Interviewer: The target is a HicB family protein from Mycobacteriaceae: MVVGALADHRAMTDTEPQWTYRAQWSPEYREYFGLCLEFPTLCARAFTAHEAVERAQRLVEQEVADRLAADMDLPQPLTDRRYSGSFMVRTSPILHAKLMVEAAEQRVSLNQWVVQKLAARPMVSFDDY

The starting nanobody, numbered sequentially along its chain, is: QVKLEESGGGSVQAGGSLRLSCAASGHTGGVNFMGWFRQVPGKEREGVARIGASSGSTWYADSVRDRFTISQDNAKNTVYLQMNSLKLEDTAIYYCTLGRRKSEGSGRYKAVWGQGTQVTVSS

Modelled complex:
Amino acid sequence: MVVGALADHRAMTDTEPQWTYRAQWSPEYREYFGLCLEFPTLCARAFTAHEAVERAQRLVEQEVADRLAADMDLPQPLTDRRYSGSFMVRTSPILHAKLMVEAAEQRVSLNQWVVQKLAARPMVSFDDY
Amino acid sequence: QVKLEESGGGSVQAGGSLRLSCAASGHTGGVNFMGWFRQVPGKEREGVARIGASSGSTWYADSVRDRFTISQDNAKNTVYLQMNSLKLEDTAIYYCTLGRRKSEGSGRYKAVWGQGTQVTVSS
Repeated sequence: MVVGALADHRAMTDTEPQWTYRAQWSPEYREYFGLCLEFPTLCARAFTAHEAVERAQRLVEQEVADRLAADMDLPQPLTDRRYSGSFMVRTSPILHAKLMVEAAEQRVSLNQWVVQKLAARPMVSFDDY
Repeated sequence: QVKLEESGGGSVQAGGSLRLSCAASGHTGGVNFMGWFRQVPGKEREGVARIGASSGSTWYADSVRDRFTISQDNAKNTVYLQMNSLKLEDTAIYYCTLGRRKSEGSGRYKAVWGQGTQVTVSS
């Protein structure tokens, strides 16, 4: 049998799903929670961040095995989703008006102004221009 | 269609070893992982081992960790399960699996299953 792995679509399908793990300190329990964003109901605890993530990984890998055994779908990894860069934001009329005025003051579109704020760039003070 | 053909099963004494092989053929594009599950008749299937097709990263069930080793050949359409220090509780039908995307552009995955090969461990 000829194996054609080198002809596979590398950009789309070459890796096992890669999940997004986080360690989060819990002041209440004085431990780290190990979390996986794609499996939000799974949570582990440990005294170190490293161990908390390791325990979360074990939970997720067992859940993956269970879902596969039951012919269930796996979630799409957050980092493997296609994002258009366009999305709707609903806000208060007061904030909307403020942003419109600020964008006009900066001589940019509302969209450009909002993007600058979301990117967490340092704001240029009025004194600088 | 992709087909999975398992081989290497059989009978062995406790403490012995077996090596399972699984060859994938047919429409094998887009494989993301391959692995092994097992099932005792009347019980639910359970995962045994999995390997990422591109990365080579491995996962093992706790019950087999340090006794079983999953590997793949250079072409990655064949996967092996080396089973050492076999125990009576390892007796089961072993199924090869292959995971792939359900459609192009989708992040959703589904397993394809082989027909299974019997492994019997006796005392």

Designer: Every structure and binding effect here is inferred by computation, and none is measured.

Interviewer: What's the likely effect of R50K with S54N, both in the nanobody's CDR2?

Designer: Likely a loss in binding. R50 starts out forming a salt bridge with target E61 and resting against V64, while S54 meets target T15. The variant has no reliable pose. Lysine keeps the charge with less reach, but either swap could be responsible. The starting design remains our template.

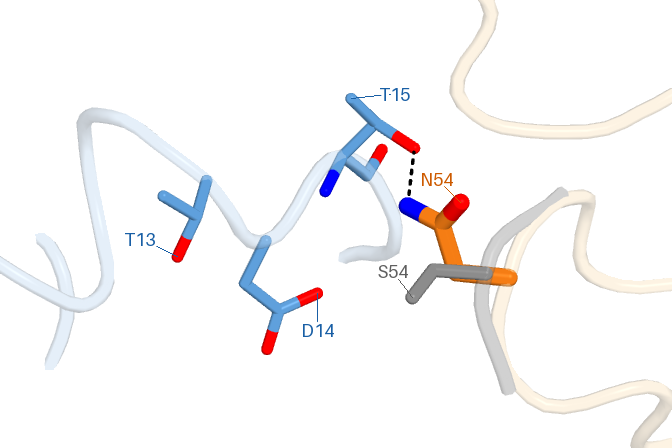
S54N near target T13, D14 and T15, with the old side chain gray, the new one orange and target residues blue. In every panel, a dashed line is a polar contact in that particular model; the text follows the consensus of the predictions, so the two can differ.

Interviewer: Can you tell me whether G29F in CDR1 with G52L in CDR2 improves or worsens binding?

Designer: It's predicted to worsen it. G29 has no consistent contact, and G52 only grazes target E16. With bulky hydrophobic residues replacing both glycines, the binder can't be placed confidently, perhaps through crowding or lost flexibility. Neither swap is kept.

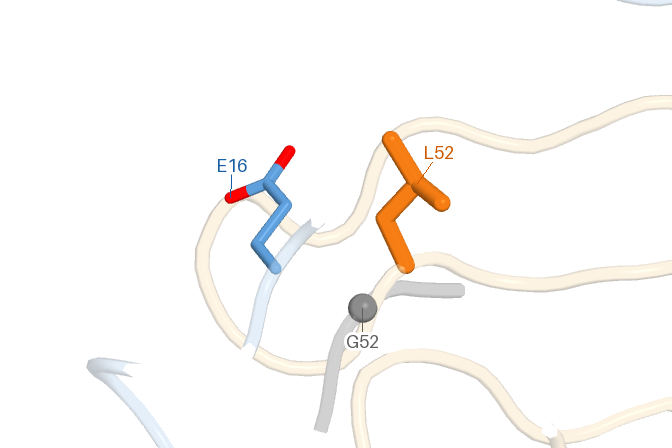
G52L beside target E16.

Interviewer: What's R50Y, together with S106G in CDR3, likely to do to binding?

Designer: Likely diminish it. Tyrosine can't supply R50's salt bridge to target E61, whereas S106 merely brushes target Q76. That makes the lost charge my suspect, though the swaps come together and no dependable pose emerges. The template stands.

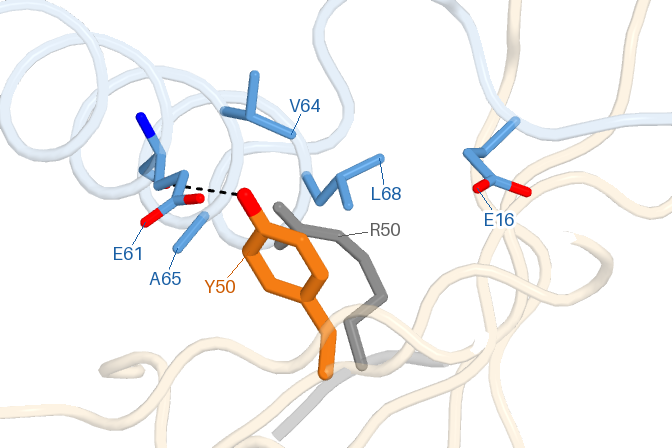
R50Y among target E16, E61, V64, A65 and L68.

Interviewer: If N32S in CDR1 and S54R were made, would you call the result a stronger or weaker binder?

Designer: Stronger, by prediction. S32 preserves the hydrogen bond to target T15's backbone but gives up asparagine's close packing there. R54 lies against T15, as serine does. Arginine might suit this acidic target loop, but the contacts don't explain the gain. This becomes the template.

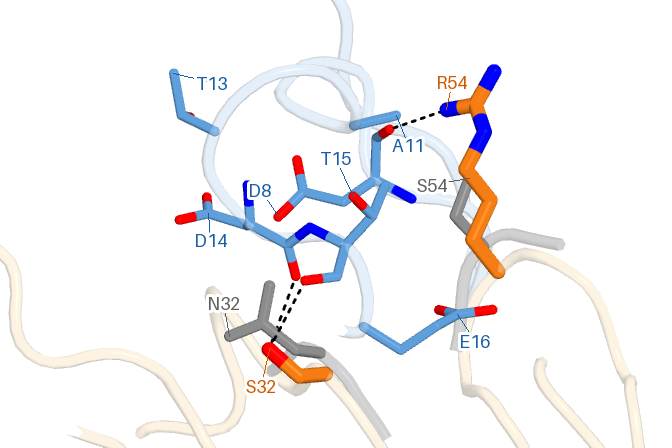
S54R and N32S near target D8, T13, D14, T15 and E16.

Interviewer: What's the likely effect of Y109Q in CDR3?

Designer: Likely a large loss in binding. Y109 sits against target P17, and with glutamine there is no trustworthy pose. Aromatic rings stack well on proline, so I infer that a flexible amide is a poor substitute. Tyrosine stays.

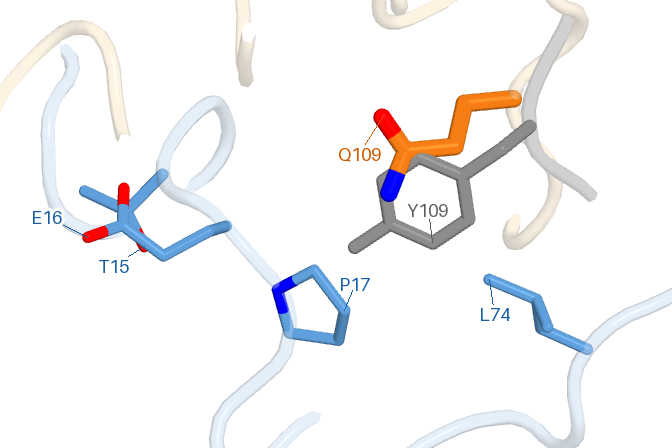
Y109Q, overlaid on the earlier design's pose, with target T15, E16, P17 and L74.

Interviewer: Does F33M in CDR1 with S55N in CDR2 improve or worsen binding?

Designer: It worsens it sharply in the prediction. F33 makes hydrophobic contact with target L68, and S55 hydrogen-bonds to target E16. The variant's placement is uncertain. Methionine lacks the flat ring and asparagine changes the bonding geometry, so either could matter. Both are dropped.

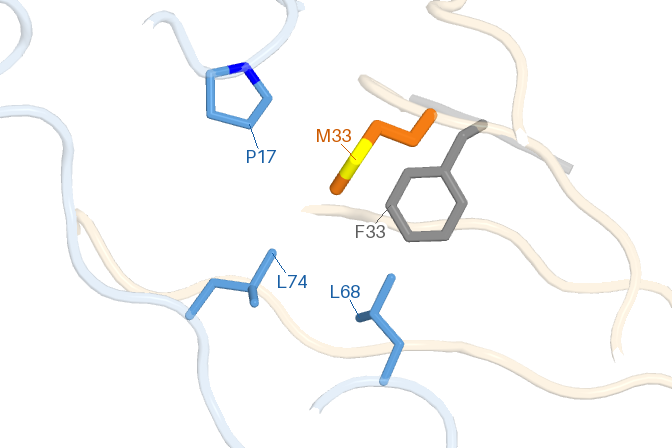
F33M near target P17, L68 and L74.

Interviewer: What are G107S and R108T, in CDR3, likely to do to binding?

Designer: Likely nothing much. S107 settles against target Q76, which glycine only skims, and position 108 trades a faint contact with target D73 for one with L74. Elsewhere, binder V31 gains a backbone hydrogen bond with target D14, and binder A53 meets target T13. Added contacts bring no clear benefit here, so the template is unchanged.

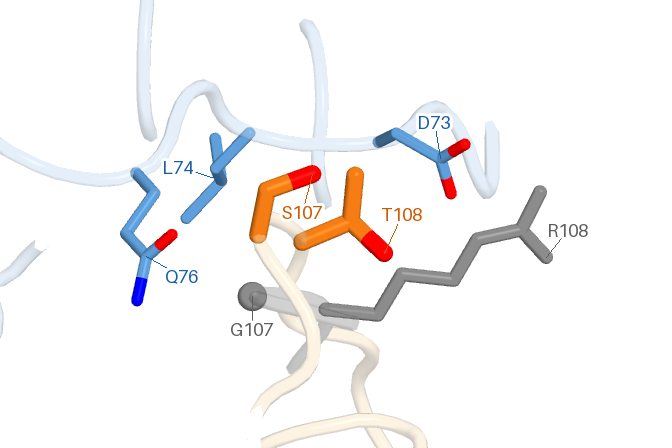
G107S and R108T beside target D73, L74 and Q76.

Interviewer: With S32A and G52D, would you call the binder stronger or weaker?

Designer: Stronger, as modelled, and the pose shifts. A32 exchanges serine's hydrogen bond for snug contact with target D14 and T15. Where glycine hardly reaches target E16, D52 nestles against T15 and E16, hydrogen-bonding to T15 and to E16's backbone. Binder V31 pairs backbones with D14, and binder F33 and R50 meet E16.

Interviewer: Is anything given up?

Designer: R50's salt bridge to target E61 and S55's hydrogen bond to E16 go, and D52 sits near E16's like charge. The closer fit to the loop seems to outweigh that, though neither swap can be credited alone. This is the new template.

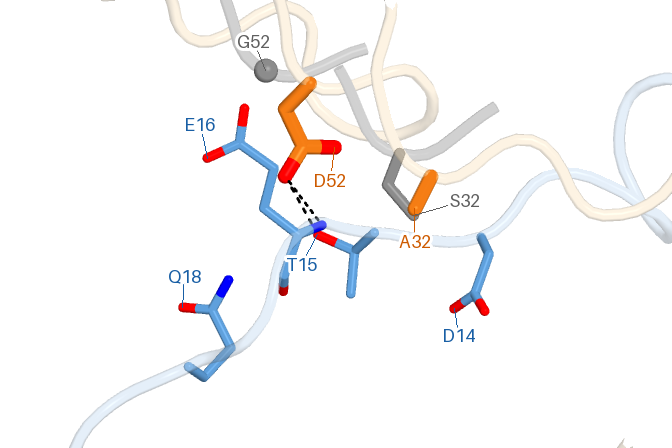
G52D and S32A with target D14, T15, E16 and Q18.

Interviewer: What's the likely effect of G107E?

Designer: Likely a steep loss in binding. G107 lightly touches target P75, Q76, P77 and D80, and glutamate leaves no convincing pose. It may be too big for the gap or be repelled by D80. Glycine stays.

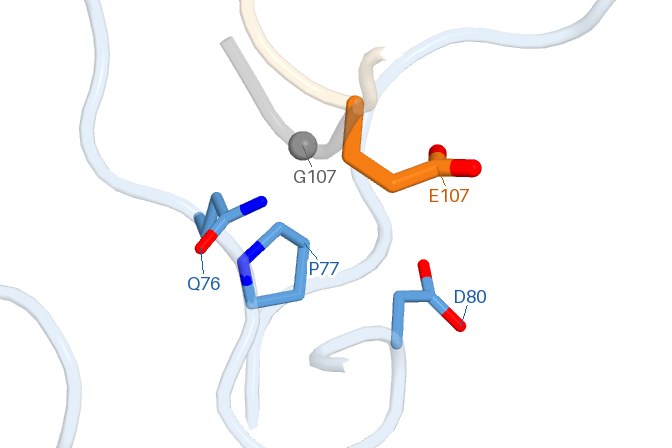
G107E near target Q76, P77 and D80.

Interviewer: Can you tell me whether E104D in CDR3 improves or worsens binding?

Designer: It's expected to improve it. Neither residue contacts the target consistently, so the effect may be indirect, through CDR3's shape. Binder K102 gains packing against target D73, and R108 against target L74 and P75. Meanwhile, R50 loses its packing against target E16, and Y109 a hydrogen bond to target T15's backbone. D104 joins the template.

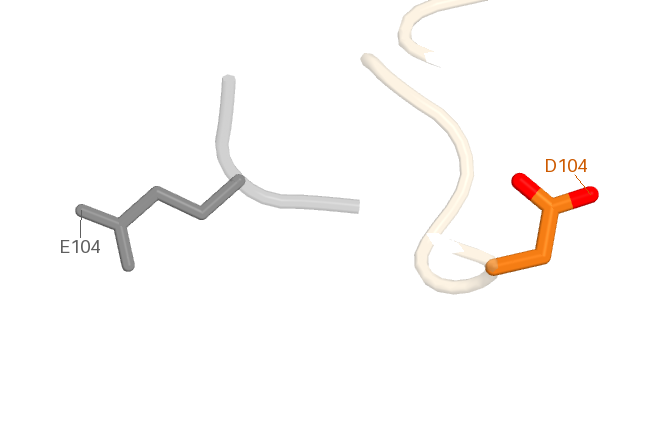
E104D, with the earlier binder overlaid on the variant's pose and no target residue close enough to draw.

Interviewer: What's D52S with G107R likely to do to binding?

Designer: Likely diminish it greatly. S52 hydrogen-bonds to target E16 but lacks aspartate's hold on T15. R107 goes beyond glycine's light touch on target Q76, pressing against it and forming a salt bridge with target D80, though near the like-charged R82. The pose shifts: binder R50 reaches target E61 and V64, and V31 bonds to T15, but V31 and A32 let go of target D14, and F33 of E16. The new contacts apparently can't compensate, so we keep the template.

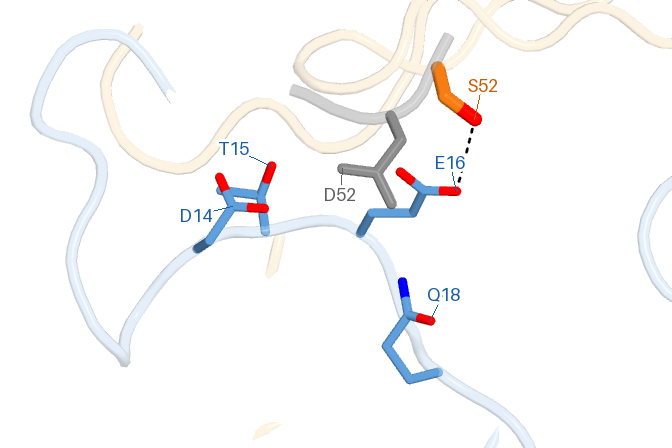
D52S with target D14, T15, E16 and Q18.

Interviewer: If V31I were made in CDR1, would the binder be stronger or weaker?

Designer: Neither; the prediction is comparable to before. Both residues hydrogen-bond to target D14 backbone to backbone, which probably leaves the extra side-chain carbon with little to do. Valine stays.

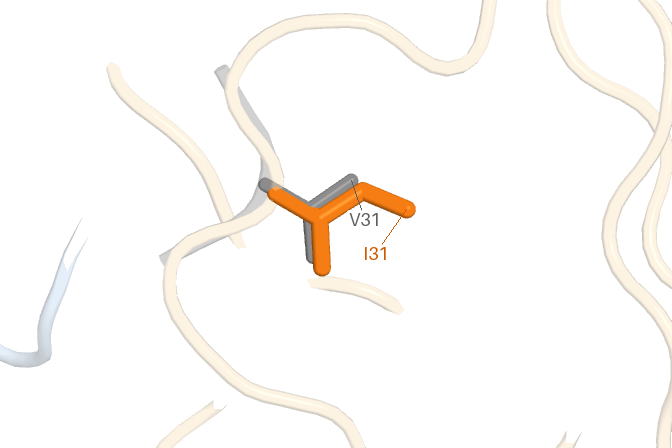
V31I, with no target residue close enough to draw.

Interviewer: What's the likely effect of R50V?

Designer: Likely a major loss in binding. R50 now forms a salt bridge with target E16, which short, uncharged valine can't replace, and no credible pose results. Arginine may also offset the repulsion between binder D52 and E16. R50 is retained.

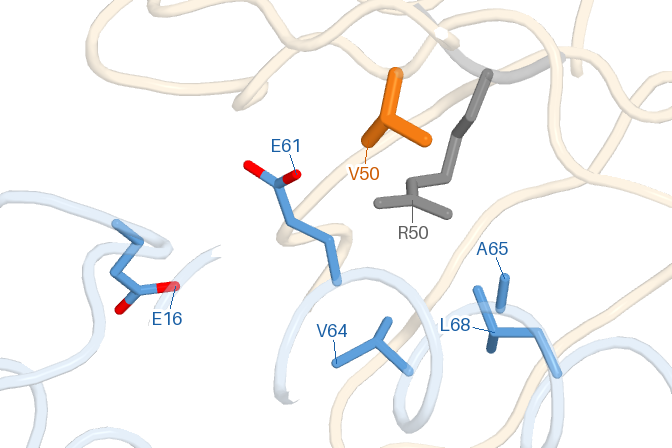
R50V among target E16, E61, V64, A65 and L68.

Interviewer: Does A32Y with R54H improve or worsen binding?

Designer: It's predicted to worsen it severely. A32 fits against target D14 and T15 and pairs backbones with E16. R54 also lies along D14 and T15, hydrogen-bonding to the backbones of target R10, T13 and D14. The variant can't be positioned reliably. Tyrosine may crowd the loop, or histidine may lack the reach. Neither carries forward.

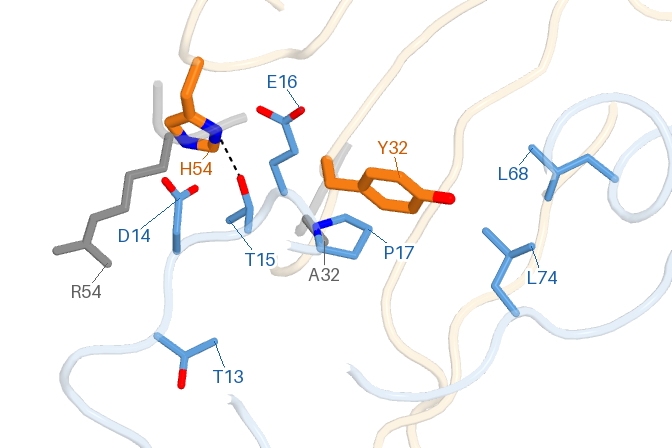
A32Y and R54H near target T13, D14, T15, E16 and P17.

Interviewer: What's R50H with R108Y likely to do to binding?

Designer: Likely weaken it considerably. R50 has its salt bridge to target E16, while R108 has one to target D73 and stretches along L74 and P75. The variant's pose is unresolved. Both swaps replace a positive charge with a largely neutral ring, plausibly a poor match for these acids. The template holds.

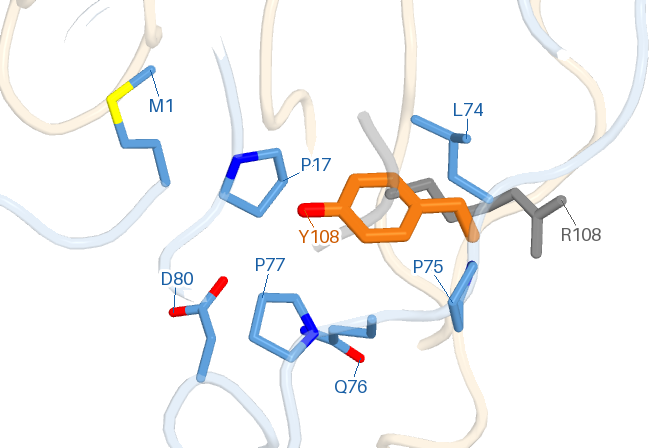
R108Y near target L74, P75, Q76, P77 and D80.

Interviewer: If F33W and R54G were made, would you call the result stronger or weaker?

Designer: Much weaker, by prediction. W33 keeps phenylalanine's contacts with target E16, L68 and L74 and adds P17. G54 only skims target T13 to T15, without arginine's hydrogen bonds. Binder A32 also loses its packing against target D14, and R108 against L74 and P75. I suspect the missing arginine, though the larger ring could contribute. Both swaps are discarded.

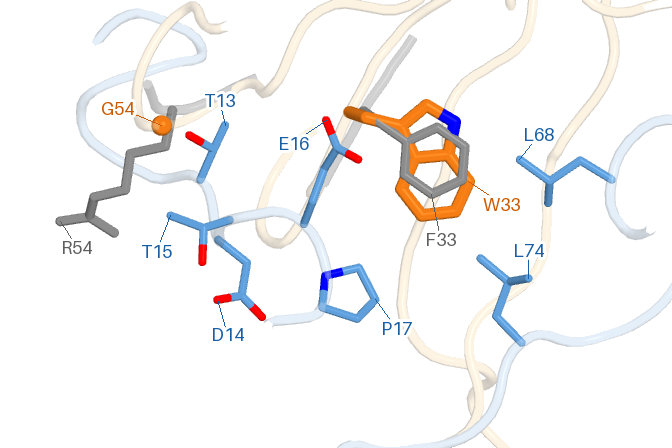
R54G and F33W with target T13 through P17, L68 and L74.

Interviewer: Which design is best overall?

Designer: The template carrying N32A, G52D, S54R and E104D. It's predicted to bind far better than the start, with moderate confidence in the interface: QVKLEESGGGSVQAGGSLRLSCAASGHTGGVAFMGWFRQVPGKEREGVARIDARSGSTWYADSVRDRFTISQDNAKNTVYLQMNSLKLEDTAIYYCTLGRRKSDGSGRYKAVWGQGTQVTVSS

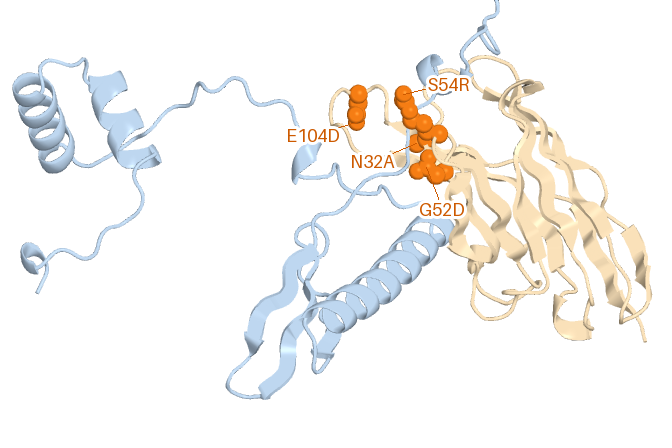
The final complex, with the target pale blue, the binder pale orange and side chains that differ from the start as orange spheres.

Interviewer: So what does this target want from a binder?

Designer: The predictions favor a close grip on the target loop from M12 to E16, through backbone pairing at binder positions 30 to 32, a small residue at 32, a hydrogen-bonding aspartate at 52 and a long arginine at 54. They favor aromatics, binder F33, F37, W59, Y109 and W113, over target P17, A65, L68, A69 and L74. Positive side chains meet the target's acids: R50 with E16, R101 with D14 and D80, K102 and R108 with D73, and K110 with D71. Aspartate at 104 seems to help indirectly.

They argue against replacing R50, trading Y109 for glutamine or putting glutamate at 107. Bulk at 32 or 52, arginine at 107 and shorter residues at 54 also look unfavorable, though that evidence comes only from paired swaps.